The target is a putative eukaryotic translation elongation factor 1 epsilon-1-like protein from sand flies (Phlebotominae), or possibly one domain of it. Its site is largely helical and mixes aromatic and aliphatic side chains with several acidic ones. The binder is an antibody Fv.

Target sequence: MSQLEIIRKISNYLHVNPGNLSQNREKVVTRTDGTTKISGFTTVVGSLAGKYKNLEEECLVRQWIEYCSLYANPSLLANKGHQKNLLVELNDYLATRSYFVGNSLTLADAVVFYSLVGAVESLQNSEKEILIHLSRWFDHIQQVESIRQGMTLVNFSSLRTIR

Starting heavy and light chains: VH: EVQLVQSGAEVKKPGSSVKVSCKASGGSFSNYFISWVRQAPGQGLEWMGAIQLILDLTNYAQKFQGRVTITADESTSTAYMELSSLRSEDTAVYYCARGRGRRRDPGYWGQGTLVTVSS VL: NFMLTQPHSVSESPGKTVTISCTRSSGSIGMSYVQWYQQRPGSAPTTVIYENNKRPSGVPDRFSGSIDSSSNSASLTISGLKTEDEADYYCQSNDFKFHEWIFGGGTKLTVL

Here is the predicted structure of the unmutated complex.
Amino acid sequence: MSQLEIIRKISNYLHVNPGNLSQNREKVVTRTDGTTKISGFTTVVGSLAGKYKNLEEECLVRQWIEYCSLYANPSLLANKGHQKNLLVELNDYLATRSYFVGNSLTLADAVVFYSLVGAVESLQNSEKEILIHLSRWFDHIQQVESIRQGMTLVNFSSLRTIR
Amino acid sequence: EVQLVQSGAEVKKPGSSVKVSCKASGGSFSNYFISWVRQAPGQGLEWMGAIQLILDLTNYAQKFQGRVTITADESTSTAYMELSSLRSEDTAVYYCARGRGRRRDPGYWGQGTLVTVSS
Amino acid sequence: NFMLTQPHSVSESPGKTVTISCTRSSGSIGMSYVQWYQQRPGSAPTTVIYENNKRPSGVPDRFSGSIDSSSNSASLTISGLKTEDEADYYCQSNDFKFHEWIFGGGTKLTVL
């Protein structure tokens, strides 16, 4: 999923007008509002983010947006070695967590979900089983209609320990 | 009971290579992360790298990139660590370790293999 | 990579409590789980704490782990010290950026 597609999915999830979005030949996304320009994935997603209940949650969510910008962008995920390493790290992170931030669904889960759709779709069932915590989390997140927005469900039915 | 049995101690000359083996007993070898950690005499633990066969994933610590090769043979349930261009500072005990279940962090350790590099 | 800094040595009397610190130099301690390993002289390491504060089966409940975000550190606490607890202790966490395990320098615990 391209960064532009991810930003549009996030704007729909947040119920925020994305304004004028463009992408240059180097794949840099820009959000334009009159004469004001905001460029880059993290900056654009941050500009769409709504208010959070507290500053600690907001800070943690923004750290995950930055993580996705730096490490889960389409160029880096095209490298299979990097992709697998990233999936293993996120699987470890989710070992005792149901969500990326706190005890409820936040924008962090949505941003990570859209960043990983292609990678998770490409996993074989044996790999999904090794990455059992990531698989559980992804399967849970994809059931949220406001996040999935009509995308095809990735199949996890062969992994009994998820259910 | 899980056991990790490593190959015996070796004495090597500088500039040569060493290949240490780690044979696992009990259970499917390919389901686990296998890691290599070394410890120089009187020093702390130092991670060298890890392998996961099903993920086709091998990681190396940046310090050893280009000198270390980690492989595994599923049919014999044996992992290998090969360190090339040996120096005297590579004198250490080399441990293999296996995660509990699908965890990367060690739950079970081999007995260690002393590699001595001297001329 | 970040570094994990531990005190070189600590000592305490049998029956007392000791705390071993593990401070992360950069990035948040909370981004990765912290493990603790015990190594007795002449032996391979064994895990005493994983996932910040969990004990493997067979590890006594007098071993506990904690995380402190404000000091960016982890701690291993051993209460009711026994002479058999005399060992080297290592903290360990993962570096997500480089996909590496980072060990602390180790702490020699002496039980006097």

Numbering runs sequentially along each chain and follows no antibody scheme. Binder residues are marked heavy-chain or light-chain, and all others belong to the target. However plausible they seem, the structures and binding effects described here are computed, not measured. Each round makes one swap in the reference, the best design up to that point.

The first round makes light-chain H99F in CDR-L3, where the histidine rests against target Asn85. With this swap, the binder is predicted to grip the target more tightly than the starting design does, and the variant becomes the reference. The phenylalanine keeps Asn85 and also reaches His82, Leu86 and Glu89, so its larger, less polar ring probably covers this helical surface more fully.

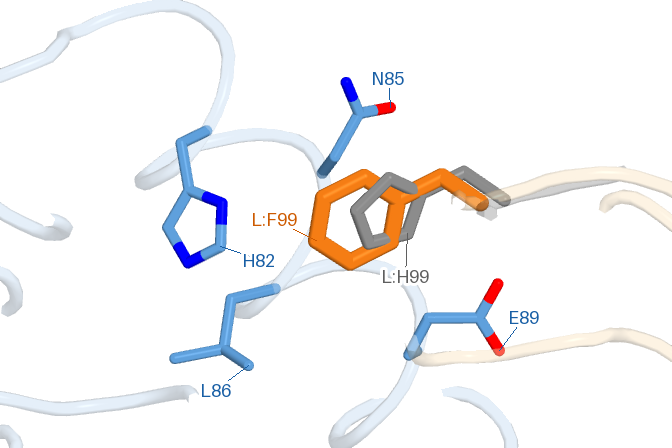
Light-chain H99F, with the old side chain in gray, the new one in orange, and target His82, Asn85, Leu86 and Glu89 in blue. In every panel, a dashed line is a polar contact in that particular model; the description keeps to bonds found in a majority of the models.

Light-chain F96D replaces a ring in the same loop that lies against target Tyr67, Tyr71 and Glu89. The variant is predicted to perform far worse than the reference and is set aside. The pose shifts, the aspartate forms a salt bridge with target Arg31, and light-chain Met31 leaves target Tyr67. The new ion pair apparently cannot repay the lost aromatic packing, and a negative charge may sit poorly near Glu89.

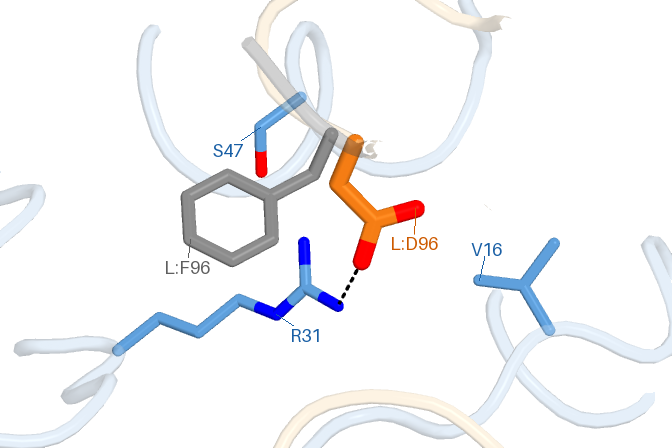
Light-chain F96D, with the old binder laid onto the new pose and target Val16, Arg31 and Ser47 drawn.

Next door, light-chain K97L replaces a lysine that touches target Tyr71. The complex is expected to form more readily, and the swap is carried forward. Leucine contacts both Tyr67 and Tyr71, which suggests that these rings suit a hydrophobic partner. Nearby contacts also rearrange. Light-chain Phe96 gains target Trp64, and light-chain Met31 loses Tyr67. Light-chain Tyr33 settles against target Thr96, giving up its packing with Asp92 and its hydrogen bond to the Tyr93 backbone.

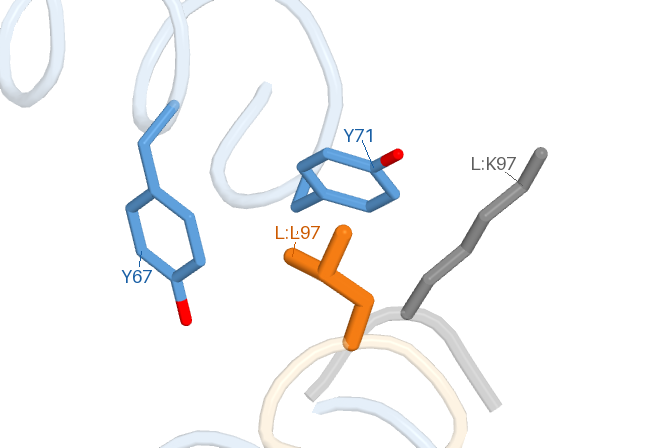
Light-chain K97L beside target Tyr67 and Tyr71.

Heavy-chain R104Y alters a CDR-H3 arginine that lies against target Val88 and forms salt bridges with Glu89 and Asp92. Its computed effect on binding is unfavorable, so the arginine stays. Tyrosine touches only Asp92. Elsewhere, heavy-chain Asn31 gains target Ile130, while heavy-chain Asn59 loses its packing against target Asn85. The likeliest cost is the removal of a positive charge from between two carboxylates.

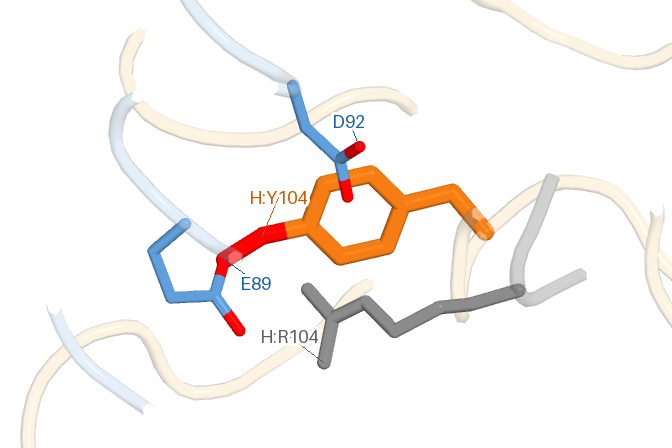
Heavy-chain R104Y near target Glu89 and Asp92, with the old binder superposed on the new pose.

In the fifth round, light-chain F96N replaces the ring that now spans target Trp64, Tyr67 and Glu89. Relative to the reference, the predicted outcome is a loss. Asparagine retains only Glu89, and packing also lapses between light-chain Leu97 and target Tyr67 and between heavy-chain Asn59 and target Asn85. Even without a charge, a small polar group seems a poor match for this aromatic patch.

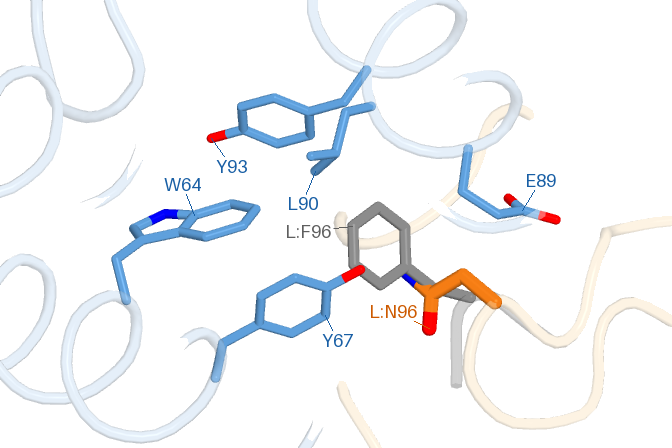
Light-chain F96N among target Trp64, Tyr67, Glu89, Leu90 and Tyr93.

Heavy-chain Q52V changes a CDR-H2 glutamine that only grazes target Ile130. Once it is made, the binder is expected to grip far more loosely than the reference does. Valine finds no lasting contact, and its loop loses packing: heavy-chain Ile54 with target Glu127, heavy-chain Leu55 with Leu131, and heavy-chain Asn59 with Asn85. The glutamine's own contact does not explain so large an effect, but it may help hold the loop in shape.

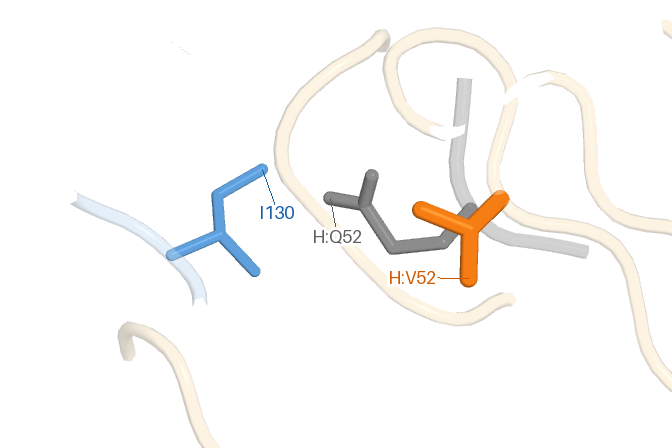
Heavy-chain Q52V beside target Ile130.

Light-chain F99Q puts an amide where the ring covers target His82, Asn85, Leu86 and Glu89. As modelled, this variant performs far worse than the reference. Glutamine keeps only Asn85 and Glu89, while light-chain Leu97 and heavy-chain Asn59 lose their packing against target Tyr67 and Asn85, respectively. A flexible polar chain probably cannot supply the broad face of a ring.

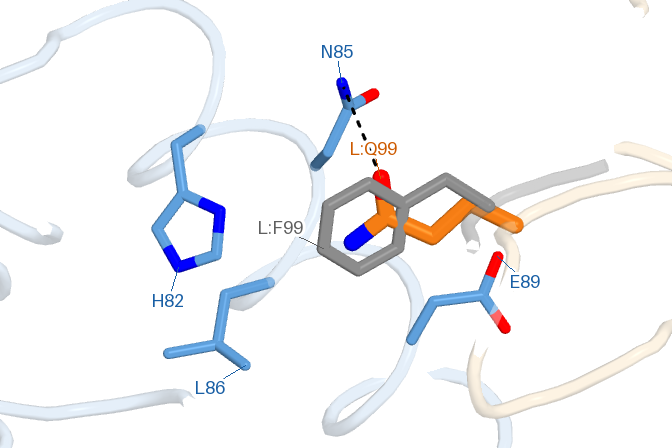
Light-chain F99Q with target His82, Asn85, Leu86 and Glu89.

Light-chain F96L places an aliphatic side chain where phenylalanine meets target Trp64, Tyr67 and Glu89. The complex is predicted to form less readily, and the reference stands. Leucine holds Tyr67 and Glu89 but misses Trp64. Among other changes, light-chain Leu97 loses target Tyr67, and light-chain Tyr33 moves its packing from target Thr96 to Arg97. Taken with the aspartate and asparagine variants, this suggests that the position needs aromatic reach as well as hydrophobicity.

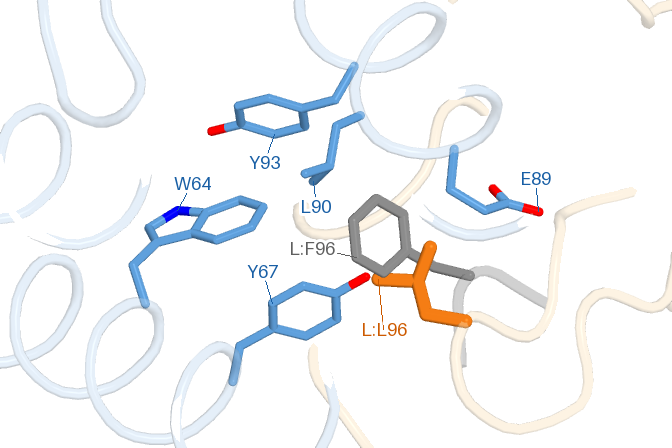
Light-chain F96L among target Trp64, Tyr67, Glu89, Leu90 and Tyr93.

Heavy-chain I54V shortens a CDR-H2 side chain that sits against target Ser126, Glu127 and Ile130. The computed effect on binding is neutral, and isoleucine is retained. Valine touches the same residues, so the extra carbon appears to contribute little.

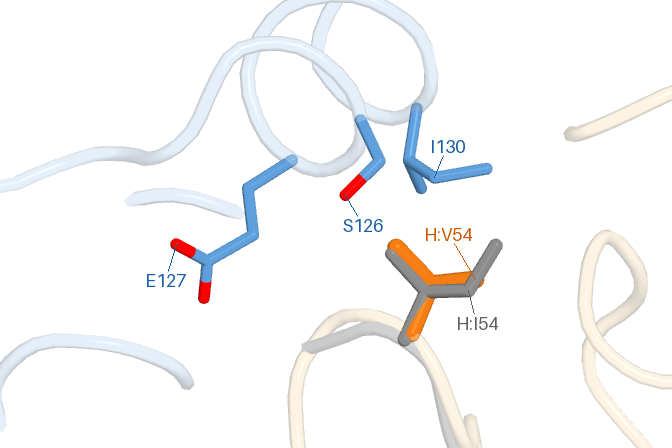
Heavy-chain I54V beside target Ser126, Glu127 and Ile130.

In the tenth round, light-chain F99I substitutes a branched chain for the ring lying across target His82, Asn85, Leu86 and Glu89. The predicted outcome against the reference is a large loss. Isoleucine reaches only Asn85 and Glu89. The backbone hydrogen bond from heavy-chain Leu55 to target Lys84 disappears, as does the packing of heavy-chain Asn59 against Asn85. Since glutamine and isoleucine both fare badly, ring shape probably matters more here than hydrophobicity alone.

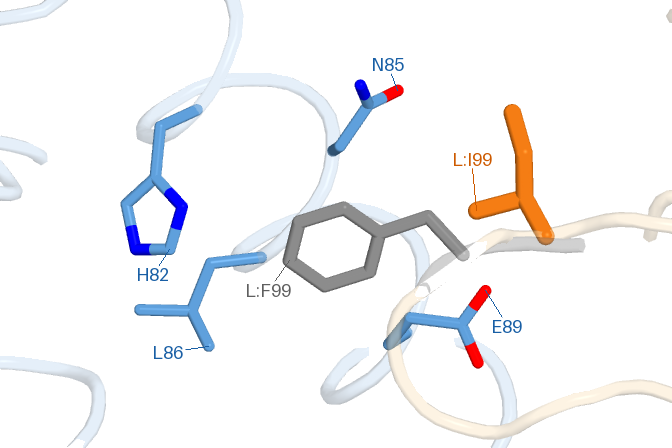
Light-chain F99I with target His82, Asn85, Leu86 and Glu89.

Heavy-chain F33L changes the CDR-H1 ring that rests on target Val88. With this swap, the binder is predicted to hold the target much more loosely than the reference does. Leucine makes no stable contact, and the pose shifts. Heavy-chain Leu55 loses its hydrogen bond to target Lys84, and heavy-chain Asn59 and light-chain Tyr33 lose packing against target Asn85 and Thr96. The ring may act as a support that seats both chains.

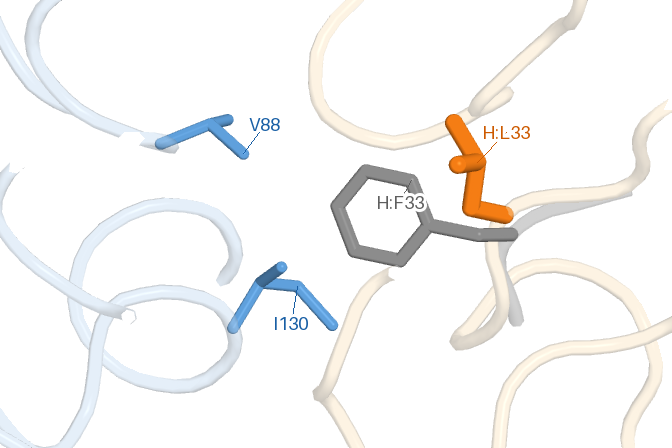
Heavy-chain F33L near target Val88 and Ile130.

Light-chain Y33N replaces a CDR-L1 tyrosine that leans on target Thr96 and hydrogen-bonds to it. The variant is predicted to outperform the reference and takes its place. Asparagine keeps a hydrogen bond to Thr96 and adds one to the backbone of target Asp92. Light-chain Glu51 now touches Thr96, light-chain Asn94 hydrogen-bonds to target Glu89, and heavy-chain Gln52 rests against target Ile130. The smaller amide plausibly satisfies this polar helix end while letting other loops draw closer.

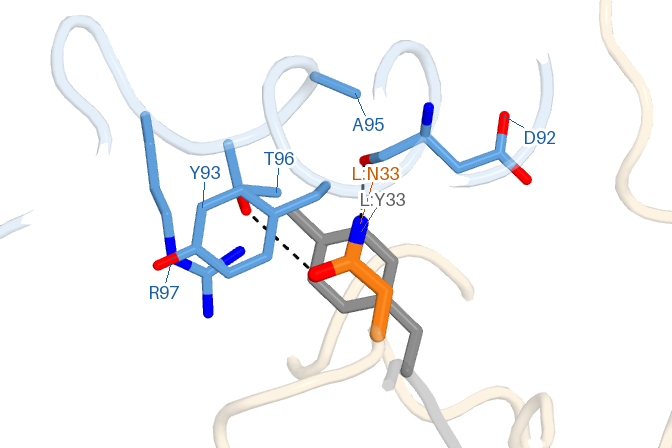
Light-chain Y33N with target Asp92, Tyr93, Ala95, Thr96 and Arg97.

Light-chain F99H restores the original histidine where phenylalanine contacts target His82, Asn85, Leu86 and Glu89. The complex is expected to form about as readily, so phenylalanine stays. Histidine touches Asn85 and Glu89 and hydrogen-bonds to the latter, while light-chain Asn94 loses its own bond to Glu89 and heavy-chain Leu57 leaves target Lys84 and Asn85. Histidine keeps a flat ring, and its hydrogen bond, absent in the starting design, may offset the reduced packing. The contrast with the first round suggests that a swap's value depends on the residues around it.

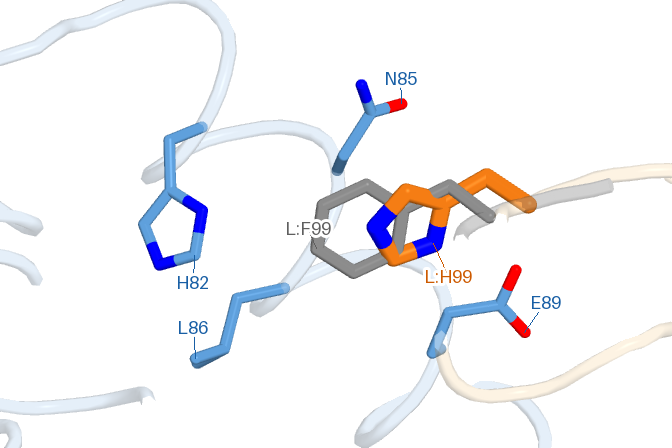
Light-chain F99H with target His82, Asn85, Leu86 and Glu89.

Light-chain G30I adds a side chain to a CDR-L1 glycine whose backbone hydrogen-bonds to target Arg97. Compared with the reference, the predicted outcome is a wash, and glycine is kept. Isoleucine preserves the bond and adds no contact, as might be expected where the interaction runs through the main chain.

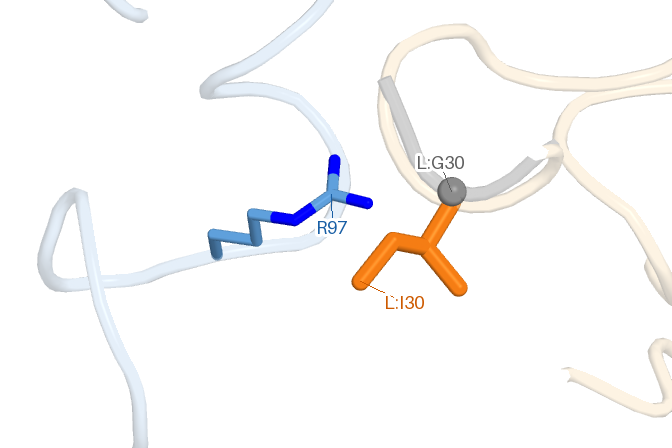
Light-chain G30I beside target Arg97.

The best design overall carries light-chain H99F, K97L and Y33N, with the heavy chain unchanged. It is predicted to bind far better than the starting design, and its interface is modelled with confidence.

Final heavy and light chains: VH: EVQLVQSGAEVKKPGSSVKVSCKASGGSFSNYFISWVRQAPGQGLEWMGAIQLILDLTNYAQKFQGRVTITADESTSTAYMELSSLRSEDTAVYYCARGRGRRRDPGYWGQGTLVTVSS VL: NFMLTQPHSVSESPGKTVTISCTRSSGSIGMSNVQWYQQRPGSAPTTVIYENNKRPSGVPDRFSGSIDSSSNSASLTISGLKTEDEADYYCQSNDFLFFEWIFGGGTKLTVL

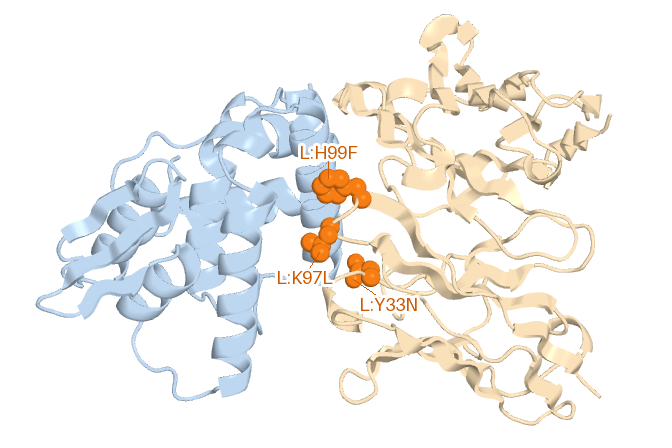
The whole final complex, with the target in pale blue, the binder in pale orange, and the side chains changed by light-chain H99F, K97L and Y33N as orange spheres.

Taken together, the predictions favor a hydrophobic CDR-L3 against the target's aromatic patch of Trp64, Tyr67 and Tyr71, supplied by light-chain Phe96 and Leu97. They favor a flat ring at light-chain position 99 over target Asn85 and Glu89, either phenylalanine or, once the other swaps are present, histidine. At light-chain position 33 they prefer asparagine, a compact hydrogen-bonding partner for target Thr96 and the Asp92 backbone.

On the other half of the interface, they favor keeping the ring of heavy-chain Phe33 on target Val88, the charge of heavy-chain Arg104 between Glu89 and Asp92, and heavy-chain Gln52 beside Ile130. Heavy-chain Arg102 also pairs with target Glu129, although no swap tests it. Heavy-chain position 54 tolerates valine, and light-chain position 30 tolerates isoleucine. The changes to avoid, as computed, are removing the rings at light-chain positions 96 and 99 or heavy-chain position 33, placing an acid at light-chain position 96, neutralizing heavy-chain Arg104, and treating a residue such as heavy-chain Gln52 as dispensable because its direct contact is small.